# Fitting an antibody Fv to the chaperone NapD

This site on NapD, a chaperone from Pseudomonadota, poses a mixed chemical problem. Acidic side chains on its strands lie beside helices rich in alanine and glutamine, so a binder must accommodate charge, polar groups and small nonpolar patches together. All structures and outcomes here are computed predictions, untested by experiment.

Target sequence: MSHEQTEDEGYIGCIVGAVVQLKPDTATETGQQLAACAGVEIHGEDEQSRLVITMEAATSKAALKLTEQIQNMDGVLSVTPVYQHCEENQQQDQQGGWKWR

Starting Fv: VH: QVQLLESGGKLVKPGGSLRLSCAASGFTFSGSDMIWIRQAPGKGLEWISYISPYGARKIYADSLMGRFTISRDNAKNSLYLQMNSLRTEDTAVYYCARPATSPFGGLPMKLGKFHWGQGTLVTVSS VL: DIVMTQSPLSLPVTPGEPASISCRSSQSLYRRYSPTYFEWYLQKPGQSPQLLIYLVSNRDSGVPDRFSGSGSGTDFTLKISRVEAEDAGVYYCMQDVQFPITFGGGTKVEIK

Modelled complex:
């Protein structure tokens, strides 16, 4: 059972789940670089050098830009978004948060 | 230069509540993870909470038993710790900290080290 | 939880002599897709902790080259090649490879 926590202060932001295909021969190094990005978290991997990640950004536009920046990293073959949840308020900054379990 | 300034520490009675603040400057606050660490007098260091750059992930030490809430206001460059049901064991200096980052390819890349604030003292006593 | 065990707990040192502090983790800190976020801190009396070494072996800016860090897996070492009076204080190791973030219990270095 999924439990989402809505805190007393809420949150605003976007979280994107994606599958990242890495070049196999540099996967360890590229994966470590990806994990070092602020707002990026690795949640799983398979034997074909694919990683399941989440990316956190302020807005959907910022999430798209982050996705493009990751696609342009050496050793990244593709980034395929598979999930997005955004709680944007164009008139308000940082009033909500999405909490993972 | 990076600055983190904790405030709000004071004497409170057991069972009371207190909100700590951490004012940040000298870096892009909204792009940074933040943590709280505490140190009881004469004791070692204990991590207590983490918050992701936009608050999507919040993690707490099990020892807090759900009594503390981490939060942030990125428009104000501020990190908060709401402490409820305080116990004498919560007496400590409370530090906020952030991972140091540097841009690489337009991405904020963690350097593998933390910047720490100066700390604020919370005393929980009858 | 990863338990970080430091030894010795207290280390009296004659100035000019070497010192060595050990930190052992209860499980390997190696993660394939994570740098080894392992740090050494020095806390001088009345001060907040100050970073010495990050990512196992990198000295922070301004840290003298008499400090060196090494290790992998579960075993990590901080060495001071020639201890000076200003090196007195409590040394802590820390891991940030997984939550909860954990610290060693501290090693008090005293100058004899």
């Amino acid at each position: 059972m999924s439990h989402e926590q809505t805190e007393d202060e809420g949150y605003i932001g976007c979280i994107v789940g994606a599958v990242v295909q890495l070049k196999p021969d540099t996967a360890t190094e590229t994966g470590q670089q990806l994990a070092a990005c602020a707002g990026v978290e690795i949640h799983g991997e398979d034997e074909q050098s694919r990683l399941v990640i989440t990316m956190e950004a302020a807005t959907s536009k910022a999430a798209l830009k982050l996705t493009e920046q990751i696609q342009n990293m050496d050793g990244v073959l593709s980034v395929t978004p598979v999930y997005q949840h955004c709680e944007e308020n164009q008139q308000q900054d940082q009033q909500g948060g999405w909490k993972w379990r | 230069q990076v600055q983190l300034l904790e405030s709000g520490g004071k004497l409170v009675k057991p069972g009371g509540s207190l909100r700590l603040s951490c004012a940040a400057s000298g870096f892009t606050f909204s792009g940074s993870d933040m943590i709280w660490i505490r140190q009881a007098p004469g004791k070692g260091l204990e991590w207590i909470s983490y918050i992701s750059p936009y608050g999507a992930r919040k993690i707490y030490a099990d020892s807090l038993m759900g009594r503390f809430t981490i939060s942030r206001d990125n428009a104000k460059n501020s990190l908060y710790l709401q402490m409820n049901s305080l116990r004498t064991e919560d007496t400590a200096v409370y530090y906020c900290a952030r991972p140091a980052t540097s841009p690489f390819g337009g991405l904020p890349m963690k350097l593998g080290k933390f910047h720490w604030g100066q700390g604020t003292l919370v005393t929980v006593s009858s | 939880d990863i338990v970080m065990t430091q030894s010795p707990l207290s280390l009296p040192v004659t100035p000019g002599e070497p010192a060595s502090i050990s930190c052992r983790s209860s499980q390997s800190l190696y993660r394939r897709y994570s740098p080894t976020y392992f740090e050494w801190y020095l806390q001088k009396p009345g001060q907040s902790p100050q970073l010495l070494i990050y990512l196992v072996s990198n000295r922070d800016s301004g840290v003298p080259d008499r400090f060196s860090g090494s290790g992998s897996g579960t075993d990590f070492t901080l060495k001071i090649s020639r201890v000076e009076a200003e090196d007195a204080g409590v040394y802590y190791c820390m891991q940030d490879v997984q939550f909860p973030i954990t610290f060693g219990g501290g090693t008090k270095v005293e100058i004899k």

Numbering runs sequentially along each chain rather than following an antibody scheme. Binder residues are marked heavy or light, and unmarked residues belong to the target.

Initially, CDR-H2 meets the strand residues E41 and E56, CDR-H3 lies along A36, C37 and A38 and reaches Q69, and CDR-L1 sits against the helix bearing T28 and Q32. Each variant is built on and compared with the baseline, the best design so far.

## 1. Heavy K110F/light P35Y

Following heavy K110F/light P35Y, the complex is predicted to be far less stable. In the baseline, heavy K110 of CDR-H3 packs against A36 and shares a backbone hydrogen bond with it, while light P35 of CDR-L1 grazes Q32. The variant has no reliable pose. The aromatic rings may crowd the helix, or losing proline may loosen the loop, but the mutations' effects cannot be separated.

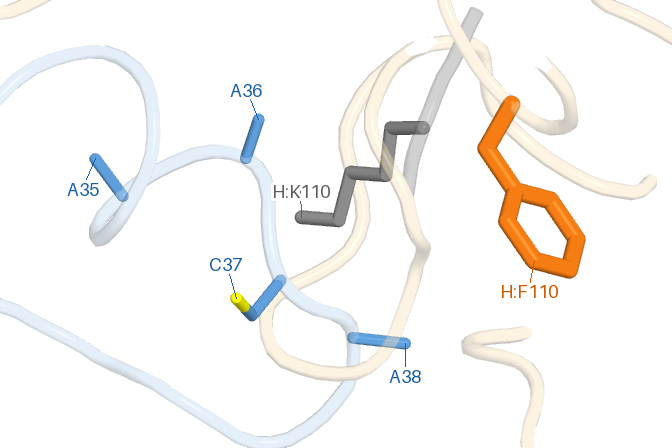
Heavy K110F laid onto the earlier pose beside A35, A36, C37 and A38, with the old side chain gray, the new one orange and target residues blue. Here and below, any dashes link polar atoms that lie close in one sampled model; the text follows the consensus of the predictions, so the two can differ.

## 2. Light Y37M

With light Y37M in place, the binder is predicted to underperform the baseline. The CDR-L1 tyrosine only brushes A36, and methionine makes no lasting target contact. The pose moves, and light R32 loses its hydrogen bond to T28. A flexible chain may support this edge of the interface less well than a ring.

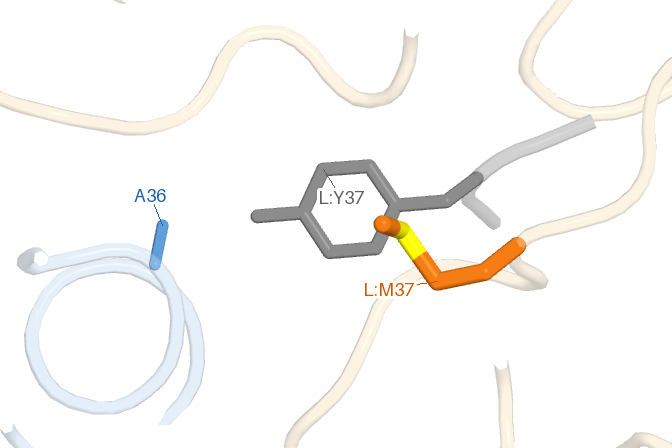
Light Y37M beside A36.

## 3. Heavy L107R

Versus the baseline, heavy L107R is expected to bind worse. This CDR-H3 leucine rests on C37, Q69 and M73, whereas arginine merely skims A36, C37 and A38. In the shifted pose, light Y33 gains packing on Q32, but heavy P108 loses its backbone bond to A38, and heavy R57 and M109 lose packing on E41 and C37, respectively. This largely nonpolar patch seems poorly suited to a long, charged side chain.

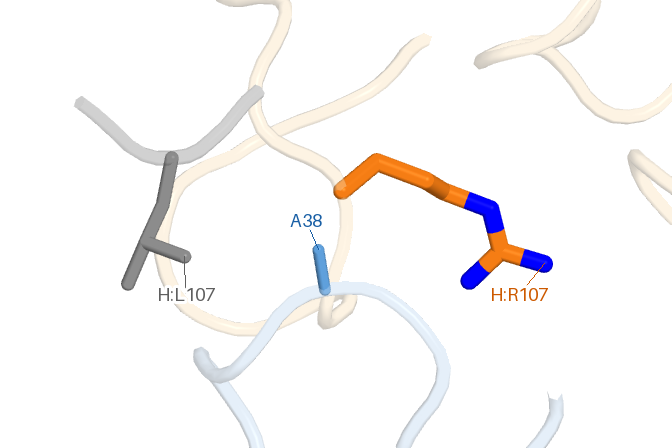
Heavy L107R near A38, with the old binder laid onto the new pose.

## 4. Heavy P108K

According to the prediction, the heavy P108K variant binds worse than the baseline. The CDR-H3 proline packs on A38 and bonds to it backbone to backbone. Lysine instead forms a salt bridge with E41, hydrogen bonds to the backbone of A35, A36 and V40, and packs on A36 and C37. However, the pose shifts, pulling heavy R57, L107 and M109 out of their packing on E41, Q69 and Q33, respectively. The new interactions apparently cannot repay what they displace.

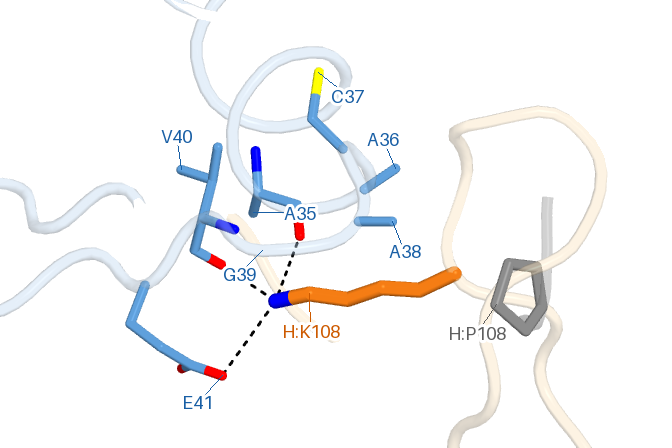
Heavy P108K against the stretch from A35 to E41, with the old binder laid onto the new pose.

## 5. Heavy P108L/K110L

If heavy P108L/K110L is applied, predicted binding falls sharply. The original CDR-H3 residues hold A38 and A36 through backbone hydrogen bonds and packing, and the variant cannot be placed with confidence. Leucine can make the same backbone bonds, so altered loop shape or crowding may be responsible. Neither mutation is isolated here.

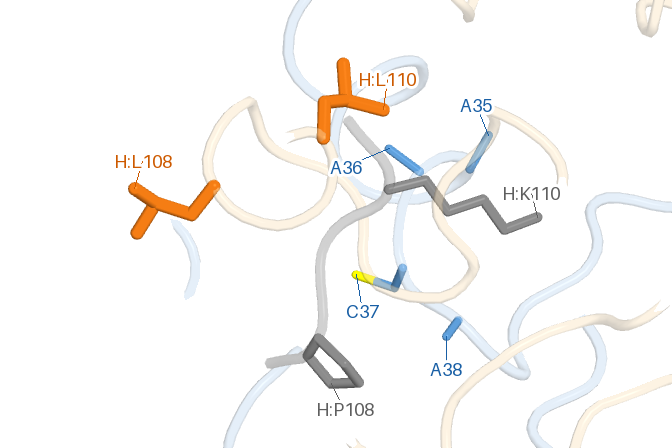
Heavy P108L/K110L laid onto the earlier pose beside A35 to A38.

## 6. Light Y37W

Light Y37W is probably a better binder, as modelled. Where tyrosine only brushes A36, tryptophan packs against it, with some movement of the pose. Taken with the methionine result, this suggests that a broad, rigid ring suits the small alanine surface. The variant becomes the baseline.

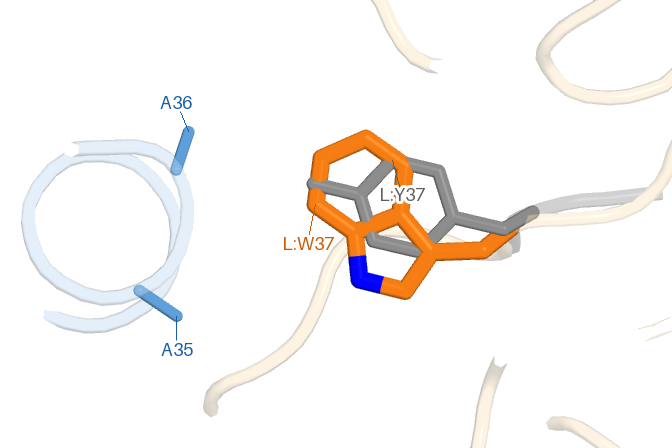
Light Y37W beside A35 and A36.

## 7. Heavy Y54F

Following heavy Y54F, the modelled complex is about equally stable. In CDR-H2, phenylalanine keeps tyrosine's packing on E56, A57 and A58 and its backbone hydrogen bond to E56. It adds packing on Y11, while heavy K58 loses a salt bridge with D8. The hydroxyl appears dispensable, but with no clear gain the baseline keeps tyrosine.

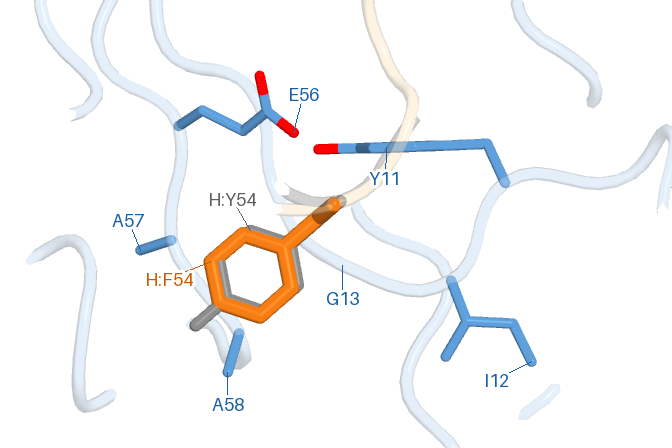
Heavy Y54F among Y11, I12, G13, E56, A57 and A58.

## 8. Heavy R57L

With heavy R57L in place, the binder is predicted to fall far short of the baseline. The CDR-H2 arginine packs on E41 and forms a salt bridge with it, while leucine finds no steady partner. The pose shifts, bringing heavy D33 close to the like-charged E41 and separating light R32 from T28. Arginine probably both anchors the loop and offsets the local negative charge.

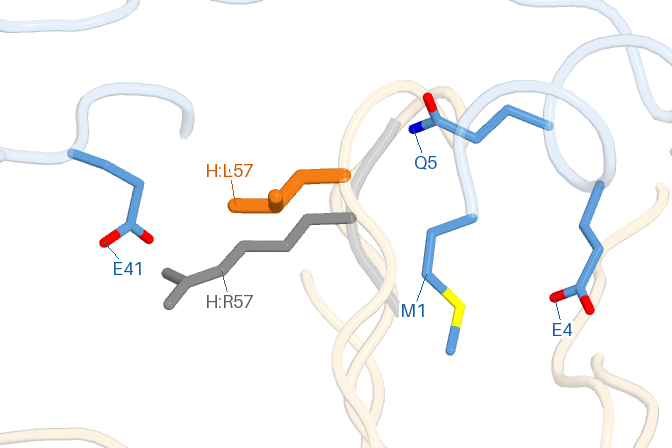
Heavy R57L with E41, M1, E4 and Q5.

## 9. Heavy Y54D

Versus the baseline, heavy Y54D is expected to bind far worse. The ring covering E56, A57 and A58 is gone, and no dependable pose emerges. Since phenylalanine is tolerated, the likely causes are lost packing and a carboxylate placed beside the acidic E56.

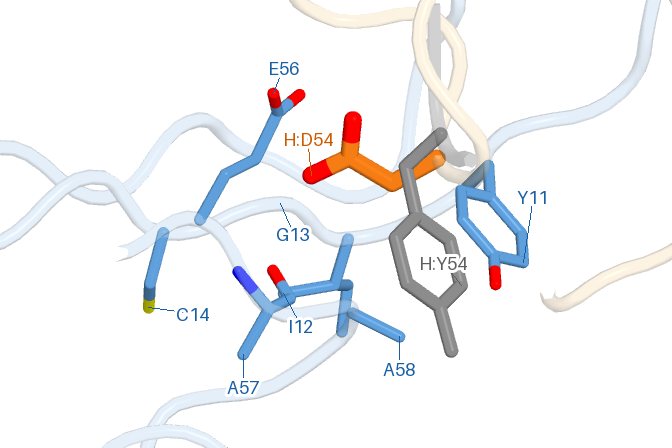
Heavy Y54D with Y11 to C14 and E56 to A58.

## 10. Heavy P108F

According to the prediction, the heavy P108F variant binds much like the baseline. Phenylalanine gives up proline's packing on A38 but preserves the backbone hydrogen bond, which lysine loses. That bond may matter more than the identity of the side chain. Proline stays in the baseline.

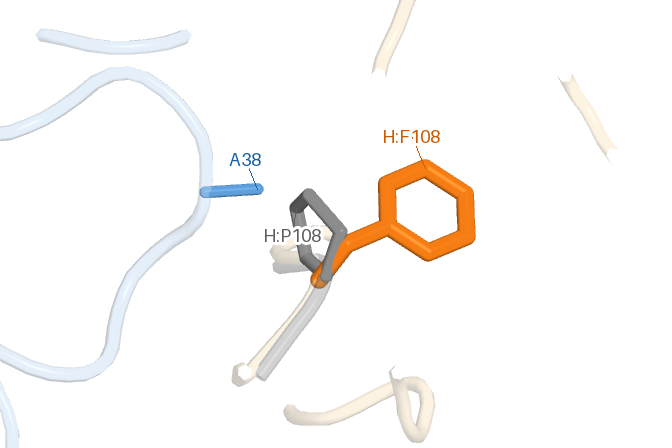
Heavy P108F beside A38.

## 11. Heavy P53L/L107I

If heavy P53L/L107I is applied, predicted binding goes up. In CDR-H2, proline only grazes G39 and E56, whereas leucine packs on the target loop at A38 and G39. In CDR-H3, isoleucine retains C37 and Q69 and exchanges M73 for L66. Heavy A56 loses its packing on Y11. Both new side chains plausibly fit their nonpolar surroundings, though neither can be credited alone. The pair is carried forward.

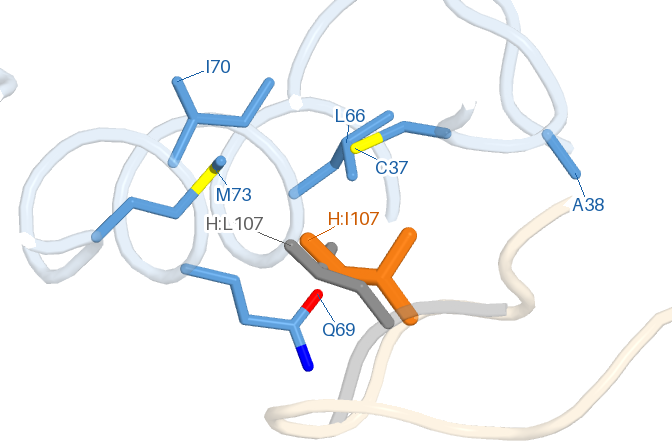
Heavy L107I among C37, A38, L66, Q69, I70 and M73.

## 12. Heavy D33A

Heavy D33A is probably a far worse binder, by the prediction. Neither residue at this CDR-H1 position holds a target contact, yet the pose changes. Heavy L53 leaves G39, and heavy I107 leaves C37 and L66. Gains elsewhere, including a salt bridge from light R32 to E45, evidently do not compensate. Direct contacts cannot explain the result, but the aspartate may help organize the binder's loops.

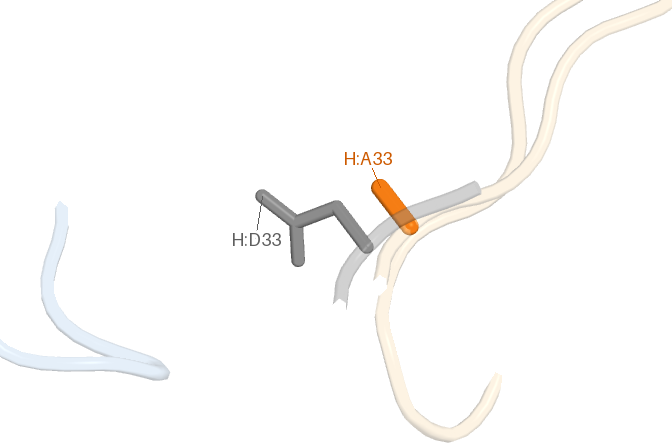
Heavy D33A, with no target residue close enough to draw.

## 13. Heavy A100P/I107L

Following heavy A100P/I107L, the complex is predicted to be much less stable. Heavy position 100 in CDR-H3 has no steady target contact before or after, and the restored leucine holds none of isoleucine's contacts with C37, L66 and Q69. The pose shifts: light R32 pairs with E45, but heavy M109 leaves Q33 and C37. Because leucine packs well in the starting design, distortion of the loop by proline is a reasonable but unproven explanation.

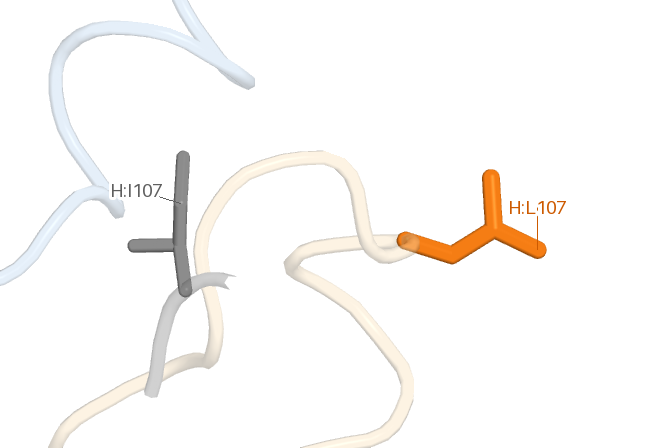
Heavy I107L, with the old binder laid onto the new pose and no target residue close enough to draw.

## 14. Light P100N

With light P100N in place, the binder is predicted to lag far behind the baseline. This CDR-L3 proline makes only glancing contact with S2, yet the asparagine variant has no trustworthy pose. So faint a contact does not account for the loss. Proline's restricted backbone may be holding the loop in shape.

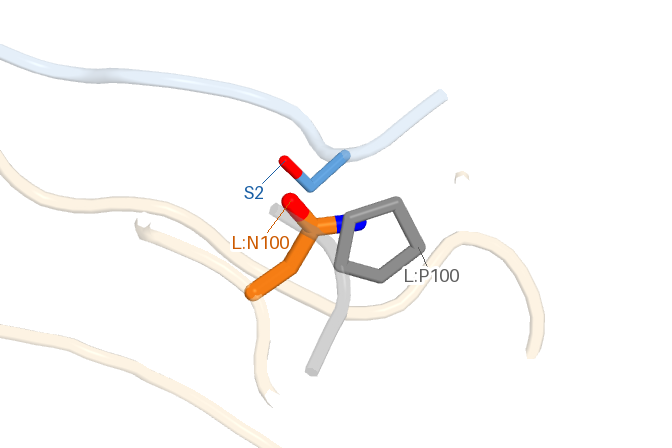
Light P100N laid onto the earlier pose near S2.

## 15. Heavy Y54D/G105M

Versus the baseline, heavy Y54D/G105M is expected to bind much worse. Heavy Y54 now packs on I12 as well as E56, A57 and A58, while heavy G105 in CDR-H3 just reaches Q69. The variant cannot be positioned reliably. Heavy Y54D alone has a similar effect in variant 9, so little can be concluded about the methionine.

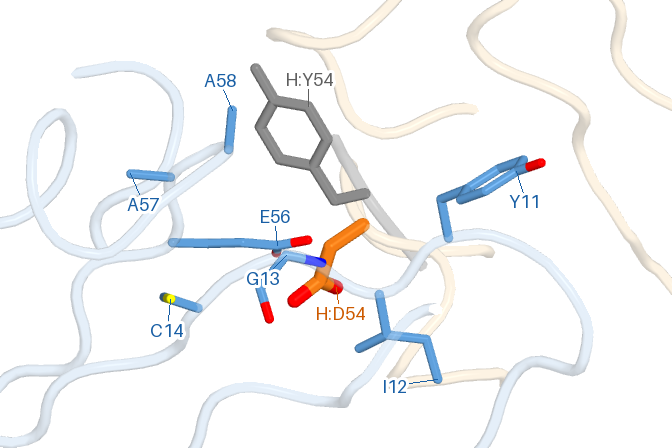
Heavy Y54D laid onto the earlier pose beside Y11 to C14 and E56 to A58.

## 16. Heavy A56F

According to the prediction, the heavy A56F variant binds better than the baseline. The CDR-H2 alanine packs on E56 and hydrogen bonds to it through its backbone. Phenylalanine lacks that bond but spreads across G13, C14, I15, E56, H85 and E87. As the pose adjusts, heavy L53 gains a backbone bond to E56 and heavy Y54 packs on G13, while heavy G55 loses its bond to E56 and heavy P108 its packing on A38. The ring seems to cover strand surface beyond alanine's reach, and it joins the baseline.

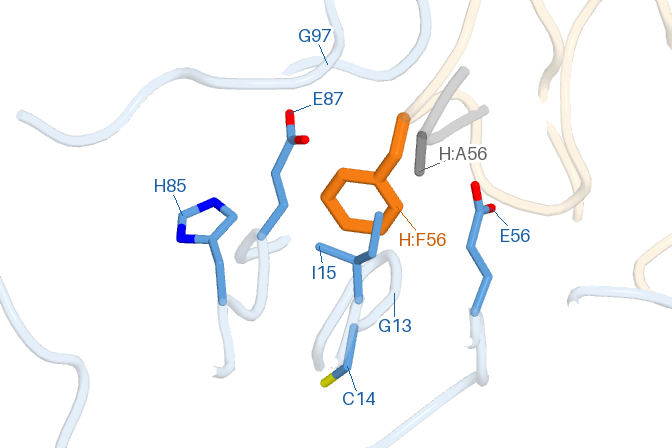
Heavy A56F among G13, C14, I15, E56, H85 and E87.

## 17. Heavy Y50M/light P35Q

If heavy Y50M/light P35Q is applied, predicted binding goes down. In the baseline, heavy Y50 of CDR-H2 hydrogen bonds to E41, and light P35 packs on Q32. Methionine has no hydroxyl to donate and makes no steady contact, while glutamine only skims Q32 and A36. Light W37 also loses its packing on A36. Either mutation, or both, could be responsible.

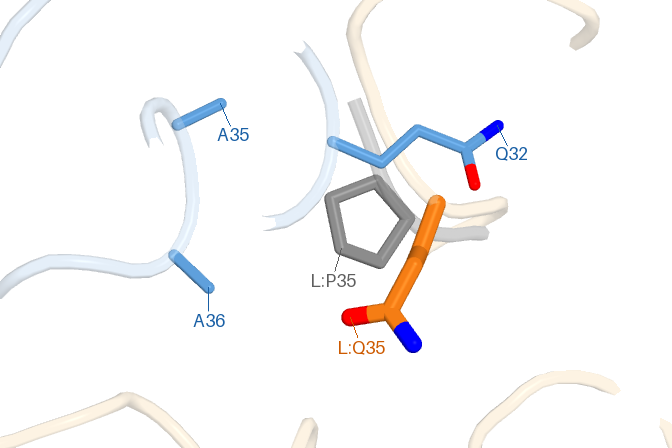
Light P35Q beside Q32, A35 and A36.

## 18. Heavy Y54F

Heavy Y54F, now next to heavy F56, is probably a neutral change in predicted binding. Either ring packs on G13, E56, A57 and A58, and the residue's backbone bond to E56 persists, although heavy L53 loses its own. The hydroxyl again appears to add little, and the baseline is unchanged.

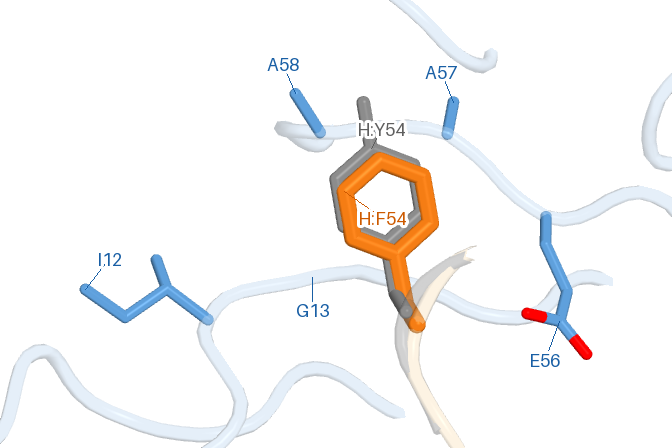
Heavy Y54F among I12, G13, E56, A57 and A58.

## What the predictions favor at this site

The best design is variant 16, which combines heavy P53L/A56F/L107I with light Y37W. It is predicted to bind far better than the starting Fv, with a confidently modelled interface.

Final Fv: VH: QVQLLESGGKLVKPGGSLRLSCAASGFTFSGSDMIWIRQAPGKGLEWISYISLYGFRKIYADSLMGRFTISRDNAKNSLYLQMNSLRTEDTAVYYCARPATSPFGGIPMKLGKFHWGQGTLVTVSS VL: DIVMTQSPLSLPVTPGEPASISCRSSQSLYRRYSPTWFEWYLQKPGQSPQLLIYLVSNRDSGVPDRFSGSGSGTDFTLKISRVEAEDAGVYYCMQDVQFPITFGGGTKVEIK

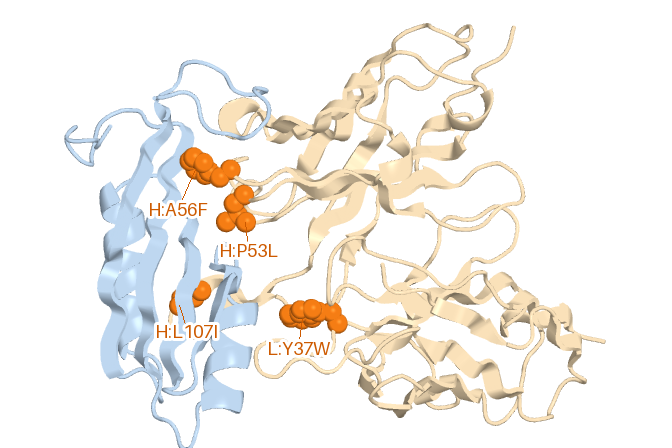
The final complex, with the target pale blue, the binder pale orange and side chains that differ from the start shown as orange spheres.

On the strands, the predictions favor aromatic rings: phenylalanine at heavy 56 over the patch around I15 and H85, and tyrosine or phenylalanine at heavy 54 against E56, A57 and A58. The acids are best met with complementary polar groups, with heavy R57 and Y50 engaging E41, and heavy S52 and the CDR-H2 backbone engaging E56.

Across the helices and adjoining loop, the preference is for close nonpolar packing. Tryptophan at light 37 covers A36, while isoleucine at heavy 107 and leucine at heavy 53, supported only as a pair, meet the C37/L66/Q69 patch and G39. Heavy P108 and K110 supply backbone bonds to A38 and A36, heavy M109 packs alongside, and light R32 and Y33 hold the helix around T28.

The predictions argue against aspartate at heavy 54, loss of the positive charge at heavy 57, arginine at heavy 107, methionine at light 37, and lysine at heavy 108 despite its new salt bridge. Both variants that replace heavy K110 fare very poorly, though each carries another mutation. Heavy D33 and light P100 are also best retained, probably because they shape the loops that contact the target.